Client: What is the target, and where does the binder sit?

Consultant: It is a phage tail protein from bacteria, possibly a single domain. The site spans helices, neighbouring loops and a strand.

Client: Here is the target sequence: MSKLDVKMNKAASKLSVQMNGTIDEDVDFSQFDLSGNQAIEMELAGVKSINSCGIREWIKWMGTAGAADITFANCPKVIVDQINMVDGFLPSSAKVSSFYVPYYNDDSGAEKNVLFRYGTEFKEGSVTPPEAVKDEDGNDMEMDVIESKYFKFIKK

And the starting binder: SRRRRRELRLLRDYLFSDANAKAYEFVDEIERNGGEFNEDTRQEFEAEIEEFLKSFDYDQDDEDIKEIMAEAEERYKEILDEVFEVNQ

Computed backbone of the complex, before any changes:
């Protein structure tokens, strides 16, 4: 049985949604009402995986938000990949406020996820990575993505 | 080298993730158009996959990239098998 934990918090006309787990055919988004909000923030750091059935359910669910201003925050790689690969995964009116970029050091094997935030590491049409990302020993790390593919949603 | 090995891994991972996204898109396209899961629609998707993989401009003498492209093609065909088996 696949598990997704969804926590919703509404204050005034803004809805905050936090997710942890797996998005697949077992998810039932009908229990999580997105309607009636001026703004919706999707906090996605905890999404571990998503498959084709999950993508379908996600897109149907996002379609129920109406005219709300939707923001995706703290998108892990599994979500960024869908934004880049699946038209409509990020609704056309929605924004990404932040997302993770995995980094790697080829010599030490060190791994780190670095948060890129709108207004700091990216904006419309451009990406400005941090000047240096270091492992615990002070050695430089490199992005562990194909940059032209990973940043496609920013540069289109 | 280690950098080369990482680049090859990233390409493989990208293509395998794309296969998952295409599974969604194939089902969505048929359902939107009122189509059926049959040999004609399977051949259309096979052609789309072939065209996509040909769009990668790589050295035809690069045996490592050729191997990755062959593995990816195999993965896409597995995805087509799954999609058409589930939706018959």
């Amino acid at each position: 049985m696949s598990k997704l934990d969804v926590k919703m918090n509404k204050a005034a006309s803004k809805l905050s949604v936090q997710m942890n787990g797996t998005i697949d055919e077992d998810v039932d988004f009908s229990q999580f009402d997105l309607s009636g909000n001026q703004a919706i923030e999707m906090e996605l750091a905890g999404v571990k995986s998503i498959n084709s059935c999950g993508i379908r359910e996600w897109i149907k669910w996002m379609g129920t938000a109406g005219a709300a201003d939707i923001t995706f925050a703290n998108c892990p790689k599994v979500i960024v990949d869908q934004i880049n690969m699946v038209d409509g995964f990020l609704p056309s009116s929605a924004k990404v406020s932040s997302f993770y970029v995995p980094y790697y050091n080829d010599d030490s094997g060190a791994e780190k996820n670095v948060l890129f935030r709108y207004g700091t590491e990216f904006k419309e049409g451009s990406v400005t990575p941090p000047e240096a990302v270091k492992d615990e020993d002070g050695n430089d790390m490199e992005m562990d993505v194909i940059e032209s593919k990973y940043f496609k949603f920013i540069k289109k | 080298s280690r950098r080369r090995r990482r680049e090859l891994r990233l390409l493989r991972d990208y293509l395998f993730s794309d296969a998952n996204a295409k599974a969604y898109e194939f089902v969505d396209e048929i359902e939107r158009n009122g189509g059926e899961f049959n040999e004609d629609t399977r051949q259309e998707f096979e052609a789309e996959i072939e065209e996509f993989l040909k769009s990668f401009d790589y050295d035809q003498d690069d045996e490592d990239i050729k191997e990755i492209m062959a593995e990816a093609e195999e993965r896409y065909k597995e995805i087509l098998d799954e999609v058409f088996e589930v939706n018959q």

Consultant: The binder docks through its first helix. All structures and outcomes here are model predictions, untested by experiment. Each mutant alters the binder and is compared with the working design, the best so far.

Client: Binder Tyr24 rests against target Ser52, Ile55, Arg56, Ile59 and Val86. Is p.Tyr24Asp a gain or a loss for binding?

Consultant: A large predicted loss. Aspartate keeps only the Arg56 contact, and is probably too short and polar to cover this largely hydrophobic patch.

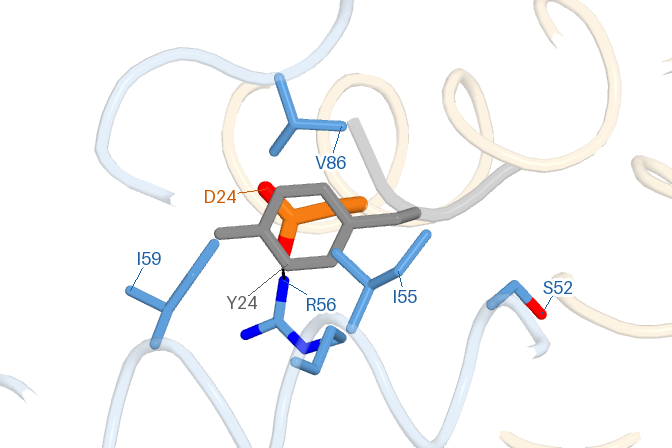
The p.Tyr24Asp site, with the old side chain gray, the new one orange, and target Ser52, Ile55, Arg56, Ile59 and Val86 blue. Throughout, dashed lines are the polar contacts of just the one model drawn; a bond that most other predictions lack is treated as absent in the text.

Client: Arg2 touches target Asp106, hydrogen-bonds to its backbone and forms a salt bridge with Asp107. Does p.Arg2Lys make a weaker or stronger partner?

Consultant: Stronger, the model suggests, so it enters the working design. Lysine keeps only the packing on Asp106, which binder Arg6 now also packs against. The contacts don't readily explain the gain.

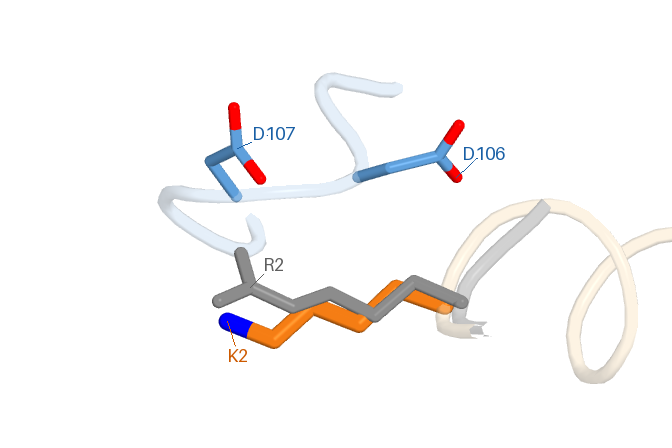
The p.Arg2Lys site beside target Asp106 and Asp107.

Client: Arg6 engages target Tyr104, Asp106, Glu142 and Met143; Tyr14 touches Met85, Ile146 and Lys149; Ala21 touches Met85. Is binding lost with p.Arg6Lys, p.Tyr14Phe and p.Ala21Glu?

Consultant: Yes, predicted binding falls sharply, and no reliable docking emerges. Even conservative swaps remove hydrogen-bonding groups, and glutamate may suit Met85 poorly, but the effects can't be separated.

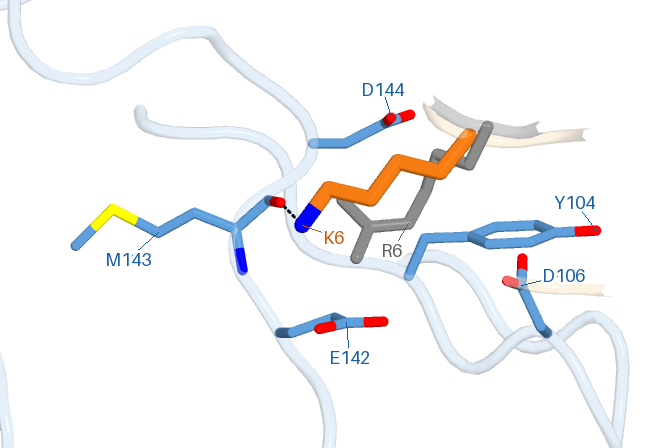
The p.Arg6Lys site with target Tyr104, Asp106, Glu142, Met143 and Asp144.

Client: Is p.Arg6Tyr alone, replacing the salt bridges to target Asp106 and Glu142, an improvement or a regression?

Consultant: A large predicted regression. Tyrosine keeps the hydrogen bond to Met143's backbone and leans on Asp144, but forms no salt bridges. This acidic patch probably needs arginine's charge and reach.

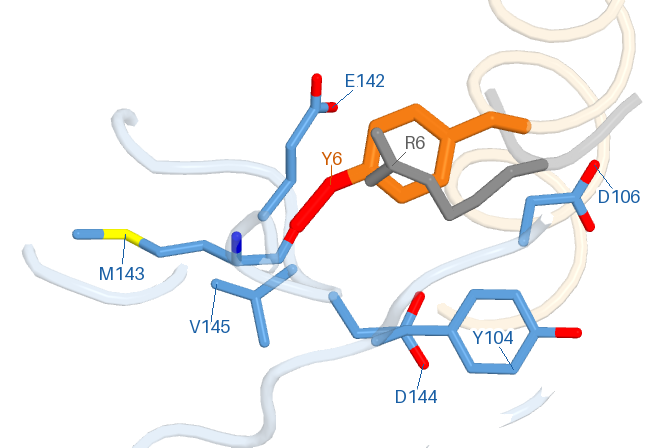
The p.Arg6Tyr site amid target Tyr104, Asp106, Glu142, Met143 and Asp144.

Client: Arg9 pairs with target Asp144, Tyr24 covers the hydrophobic patch, and Val27 grazes Arg56. Are p.Arg9His, p.Tyr24Asn and p.Val27Ala a gain or a loss?

Consultant: A heavy predicted loss, with no dependable placement. Losing the ring at 24 could suffice, given the aspartate result, though mostly uncharged histidine may contribute.

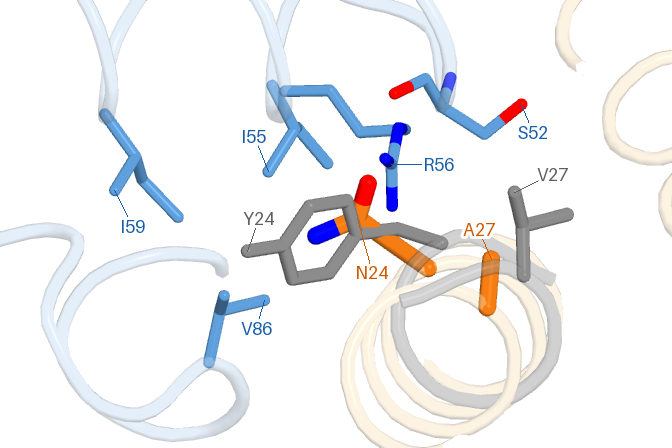
The p.Tyr24Asn and p.Val27Ala sites near target Ile55, Arg56, Ile59 and Val86.

Client: With another aromatic on that patch, is p.Tyr24Trp weaker or stronger?

Consultant: Much weaker, by prediction. Tryptophan retains target Ile55, Arg56, Ile59 and Val86 but loses Ser52. Hydrophobic bulk seems insufficient; tyrosine's shape or hydroxyl may matter.

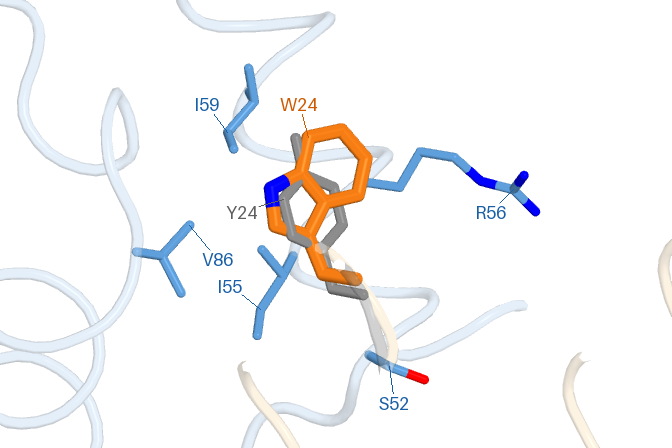
The p.Tyr24Trp site facing target Ser52, Ile55, Arg56, Ile59 and Val86.

Client: Arg6 holds the acidic patch, Leu10 lies on target Asp144, Val145 and Ile146, and Glu25 brushes Met85, Val86 and Asp87. Is binding lost with p.Arg6Ile, p.Leu10Glu and p.Glu25Tyr?

Consultant: Yes, computed binding drops steeply. The binder shifts, and Tyr14 leaves target Ile146 and Lys149. Glu10 pairs with target Lys77 and Tyr25 bonds to Asp87's backbone, apparently too little to offset the lost arginine and leucine contacts.

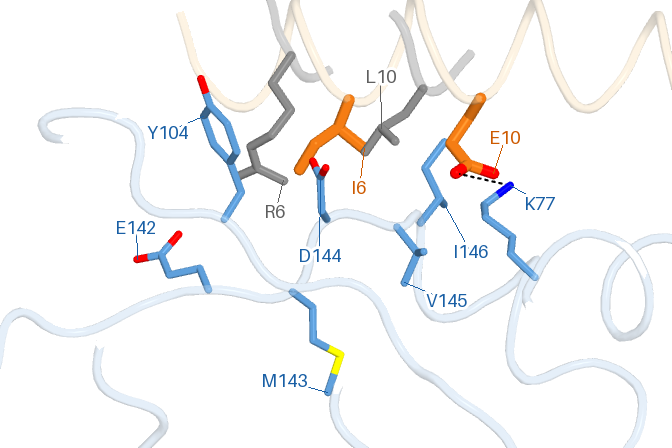
The p.Arg6Ile and p.Leu10Glu sites near target Lys77, Glu142, Asp144, Val145 and Ile146.

Client: Lys2 and Arg6 both meet target Asp106, while Tyr14 meets Met85, Ile146 and Lys149. Do p.Lys2Glu, p.Arg6Met and p.Tyr14Met bring improvement or regression?

Consultant: A severe predicted regression, without a credible bound arrangement. Removing positive charge and adding negative charge beside an acidic surface is a plausible cause, though the lost ring may also count.

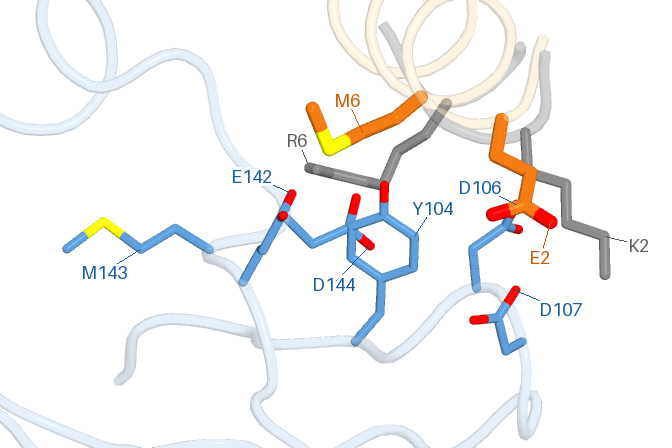
The p.Arg6Met and p.Lys2Glu sites near target Asp106, Asp107, Glu142 and Asp144.

Client: Arg9 pairs with target Asp144, Tyr14 lies against Met85, Ile146 and Lys149, and Glu25 skims Met85 through Asp87. Gain or loss for p.Arg9Lys, p.Tyr14Glu and p.Glu25Ile?

Consultant: A large loss in the model. Lys9 keeps the salt bridge, but Glu14 and Ile25 hardly reach the target, and Arg6 lets go of Asp106. Lost packing at 14 is my main suspect, though it isn't isolated.

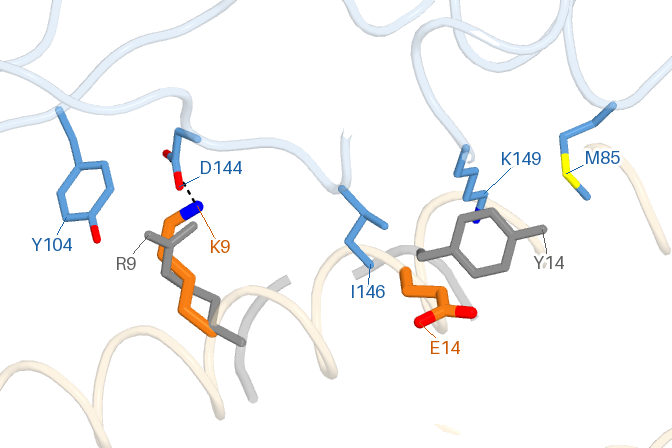
The p.Tyr14Glu and p.Arg9Lys sites with target Met85, Asp144, Ile146 and Lys149.

Client: Do p.Lys2Gln, p.Arg9Gln and p.Tyr14Leu, at residues touching target Asp106, Asp144 and Ile146 respectively, make a weaker or stronger partner?

Consultant: Far weaker, the prediction says, and the docking is uncertain. Glutamine cannot form salt bridges and leucine covers less than tyrosine; either could matter.

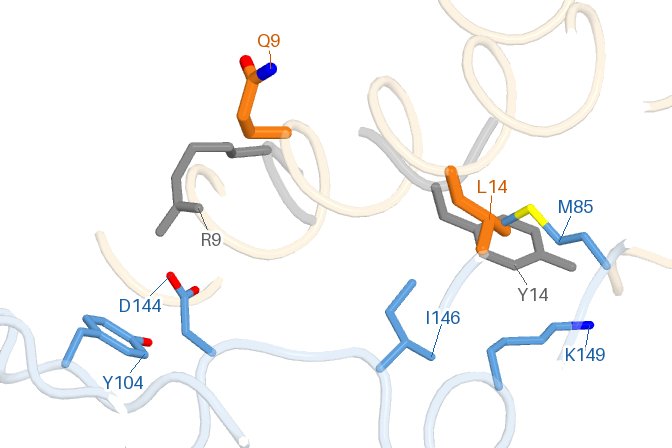
The p.Tyr14Leu and p.Arg9Gln sites with target Met85, Asp144, Ile146 and Lys149.

Client: Asn20 touches target Asn51 and bonds to Ser52's backbone, Glu25 skims Met85 through Asp87, and Ile65, in the third helix, has no stable contact. Is binding lost with p.Asn20Asp, p.Glu25Lys and p.Ile65Met?

Consultant: No, predicted binding improves, and all three join the working design. Asp20 keeps asparagine's contacts and Met65 stays uninvolved. Lys25 hydrogen-bonds to target Met85's backbone, and binder Ser17 to target Asp81. Removing negative charge near Asp87 may help, but no mutation earns the credit alone.

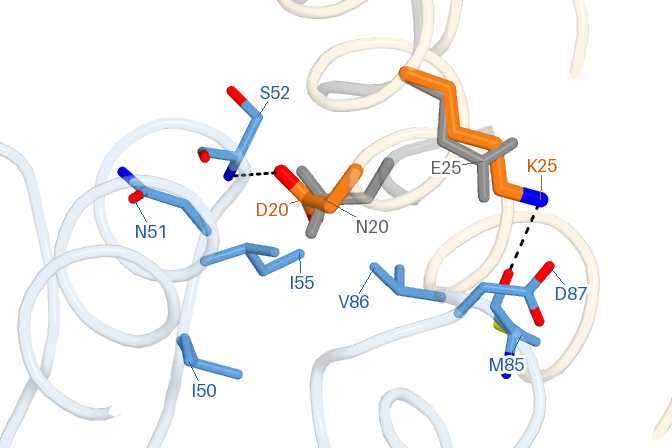
The p.Asn20Asp and p.Glu25Lys sites near target Asn51, Ser52, Met85 and Asp87.

Client: Arg3 forms a salt bridge with target Glu142. Is p.Arg3Glu an improvement or a regression?

Consultant: Neither; it is predicted to perform on par and isn't adopted. Glutamate sits near the like charges of Asp106 and Glu142, and binder Lys2 and Arg6 lose some packing. That salt bridge seems dispensable, perhaps because it is exposed to water.

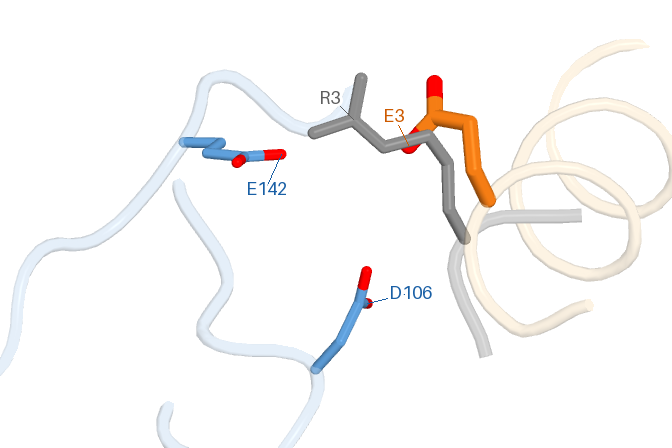
The p.Arg3Glu site beside target Asp106 and Glu142.

Client: Ser17 hydrogen-bonds to target Asp81 and touches Gln82 and Met85, Lys25 bonds to Met85's backbone, and Glu46, in the second helix, has no lasting contact. Gain or loss for p.Ser17Ala, p.Lys25Tyr and p.Glu46Lys?

Consultant: A predicted gain, and all three are carried forward. Ala17 gives up the Asp81 hydrogen bond but keeps its packing and its backbone bond to Gln82. Tyr25 rests on target Val86 and bonds to Asp87's backbone; Lys46 makes no steady contact. Added packing and alanine's preference for helices could both contribute.

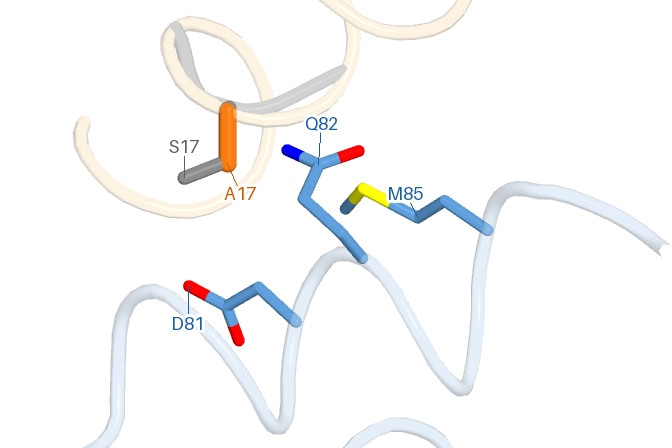
The p.Ser17Ala site against target Asp81, Gln82 and Met85.

Client: Ala23 grazes target Ser52, while Asp28 and Asp40 lack steady partners. Weaker or stronger with p.Ala23Val, p.Asp28Glu and p.Asp40Glu?

Consultant: Apparently neither, by prediction, so the working design stands. Val23 packs against Ser52, Glu28 pairs with target Arg56, and Glu40 stays uninvolved. Binder Lys2 and Arg6 lose some packing, perhaps cancelling any benefit.

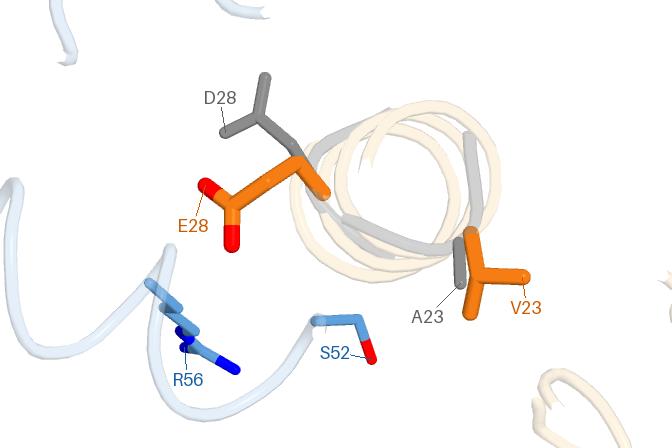
The p.Ala23Val and p.Asp28Glu sites beside target Ser52 and Arg56.

Client: Leu11 and Asp13 just reach target Ile146 and Lys77 respectively, and Ala17 sits against Asp81, Gln82 and Met85. Is binding lost with p.Leu11Phe, p.Asp13Pro and p.Ala17Phe?

Consultant: Yes, expected binding declines greatly, with no trustworthy docking. Proline may break the binding helix, and phenylalanine may crowd the space at 17.

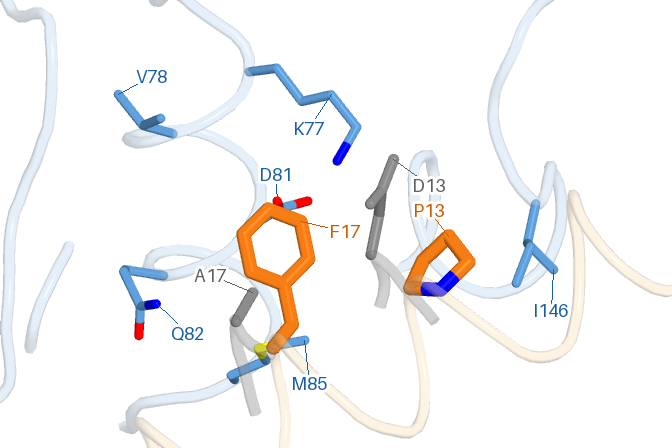
The p.Ala17Phe and p.Asp13Pro mutant laid onto the earlier design's pose, near target Lys77, Asp81, Gln82 and Met85.

Client: Is p.Ala23Val alone, where alanine grazes target Ser52, an improvement or a regression?

Consultant: Neither; predicted binding is about level, and it isn't kept. Valine again packs against Ser52 while binder Lys2 and Arg6 lose packing. Extra contact here seems to buy little.

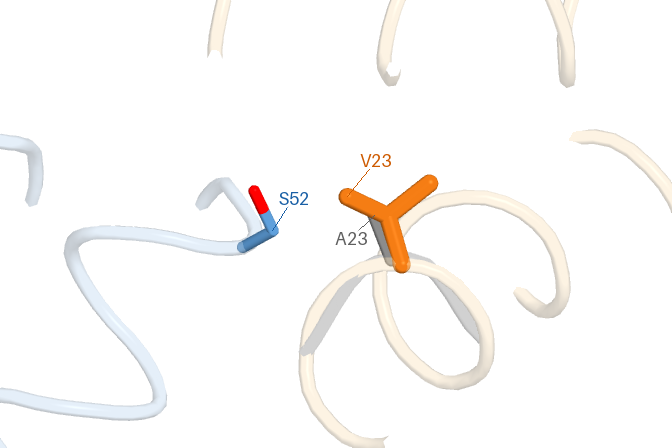
The p.Ala23Val site next to target Ser52.

Client: Which design is best overall?

Consultant: The one carrying p.Arg2Lys, p.Ser17Ala, p.Asn20Asp, p.Glu25Tyr, p.Glu46Lys and p.Ile65Met. Its predicted binding is far better than the starting binder's, and its interface is confidently modelled.

Its sequence is: SKRRRRELRLLRDYLFADADAKAYYFVDEIERNGGEFNEDTRQEFKAEIEEFLKSFDYDQDDEDMKEIMAEAEERYKEILDEVFEVNQ

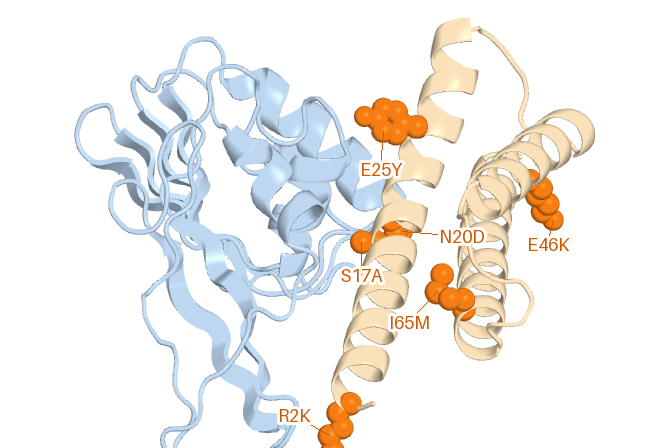
The final complex, with the target pale blue, the binder pale orange and the changed side chains as orange spheres.

Client: What does this target want from a binder?

Consultant: The predictions favor an unbroken helix with Arg6 at the target's acidic Asp106, Glu142 and Asp144, and Tyr24 on its Ile55, Ile59 and Val86 patch. Single mutations support both.

Less certainly, since the evidence comes from combined mutations, they favor a positive residue at binder position 9, Leu10 and Tyr14 against target Ile146, small residues at 17 and 21 against Met85, Asp20 near Ser52, and Tyr25 beside Val86. Lysine is preferred to arginine at 2, while 3 and 23 tolerate the changes tried.

They disfavor replacing Arg6, shrinking or enlarging Tyr24 and, more tentatively, losing Tyr14, crowding position 17 or putting proline inside the helix.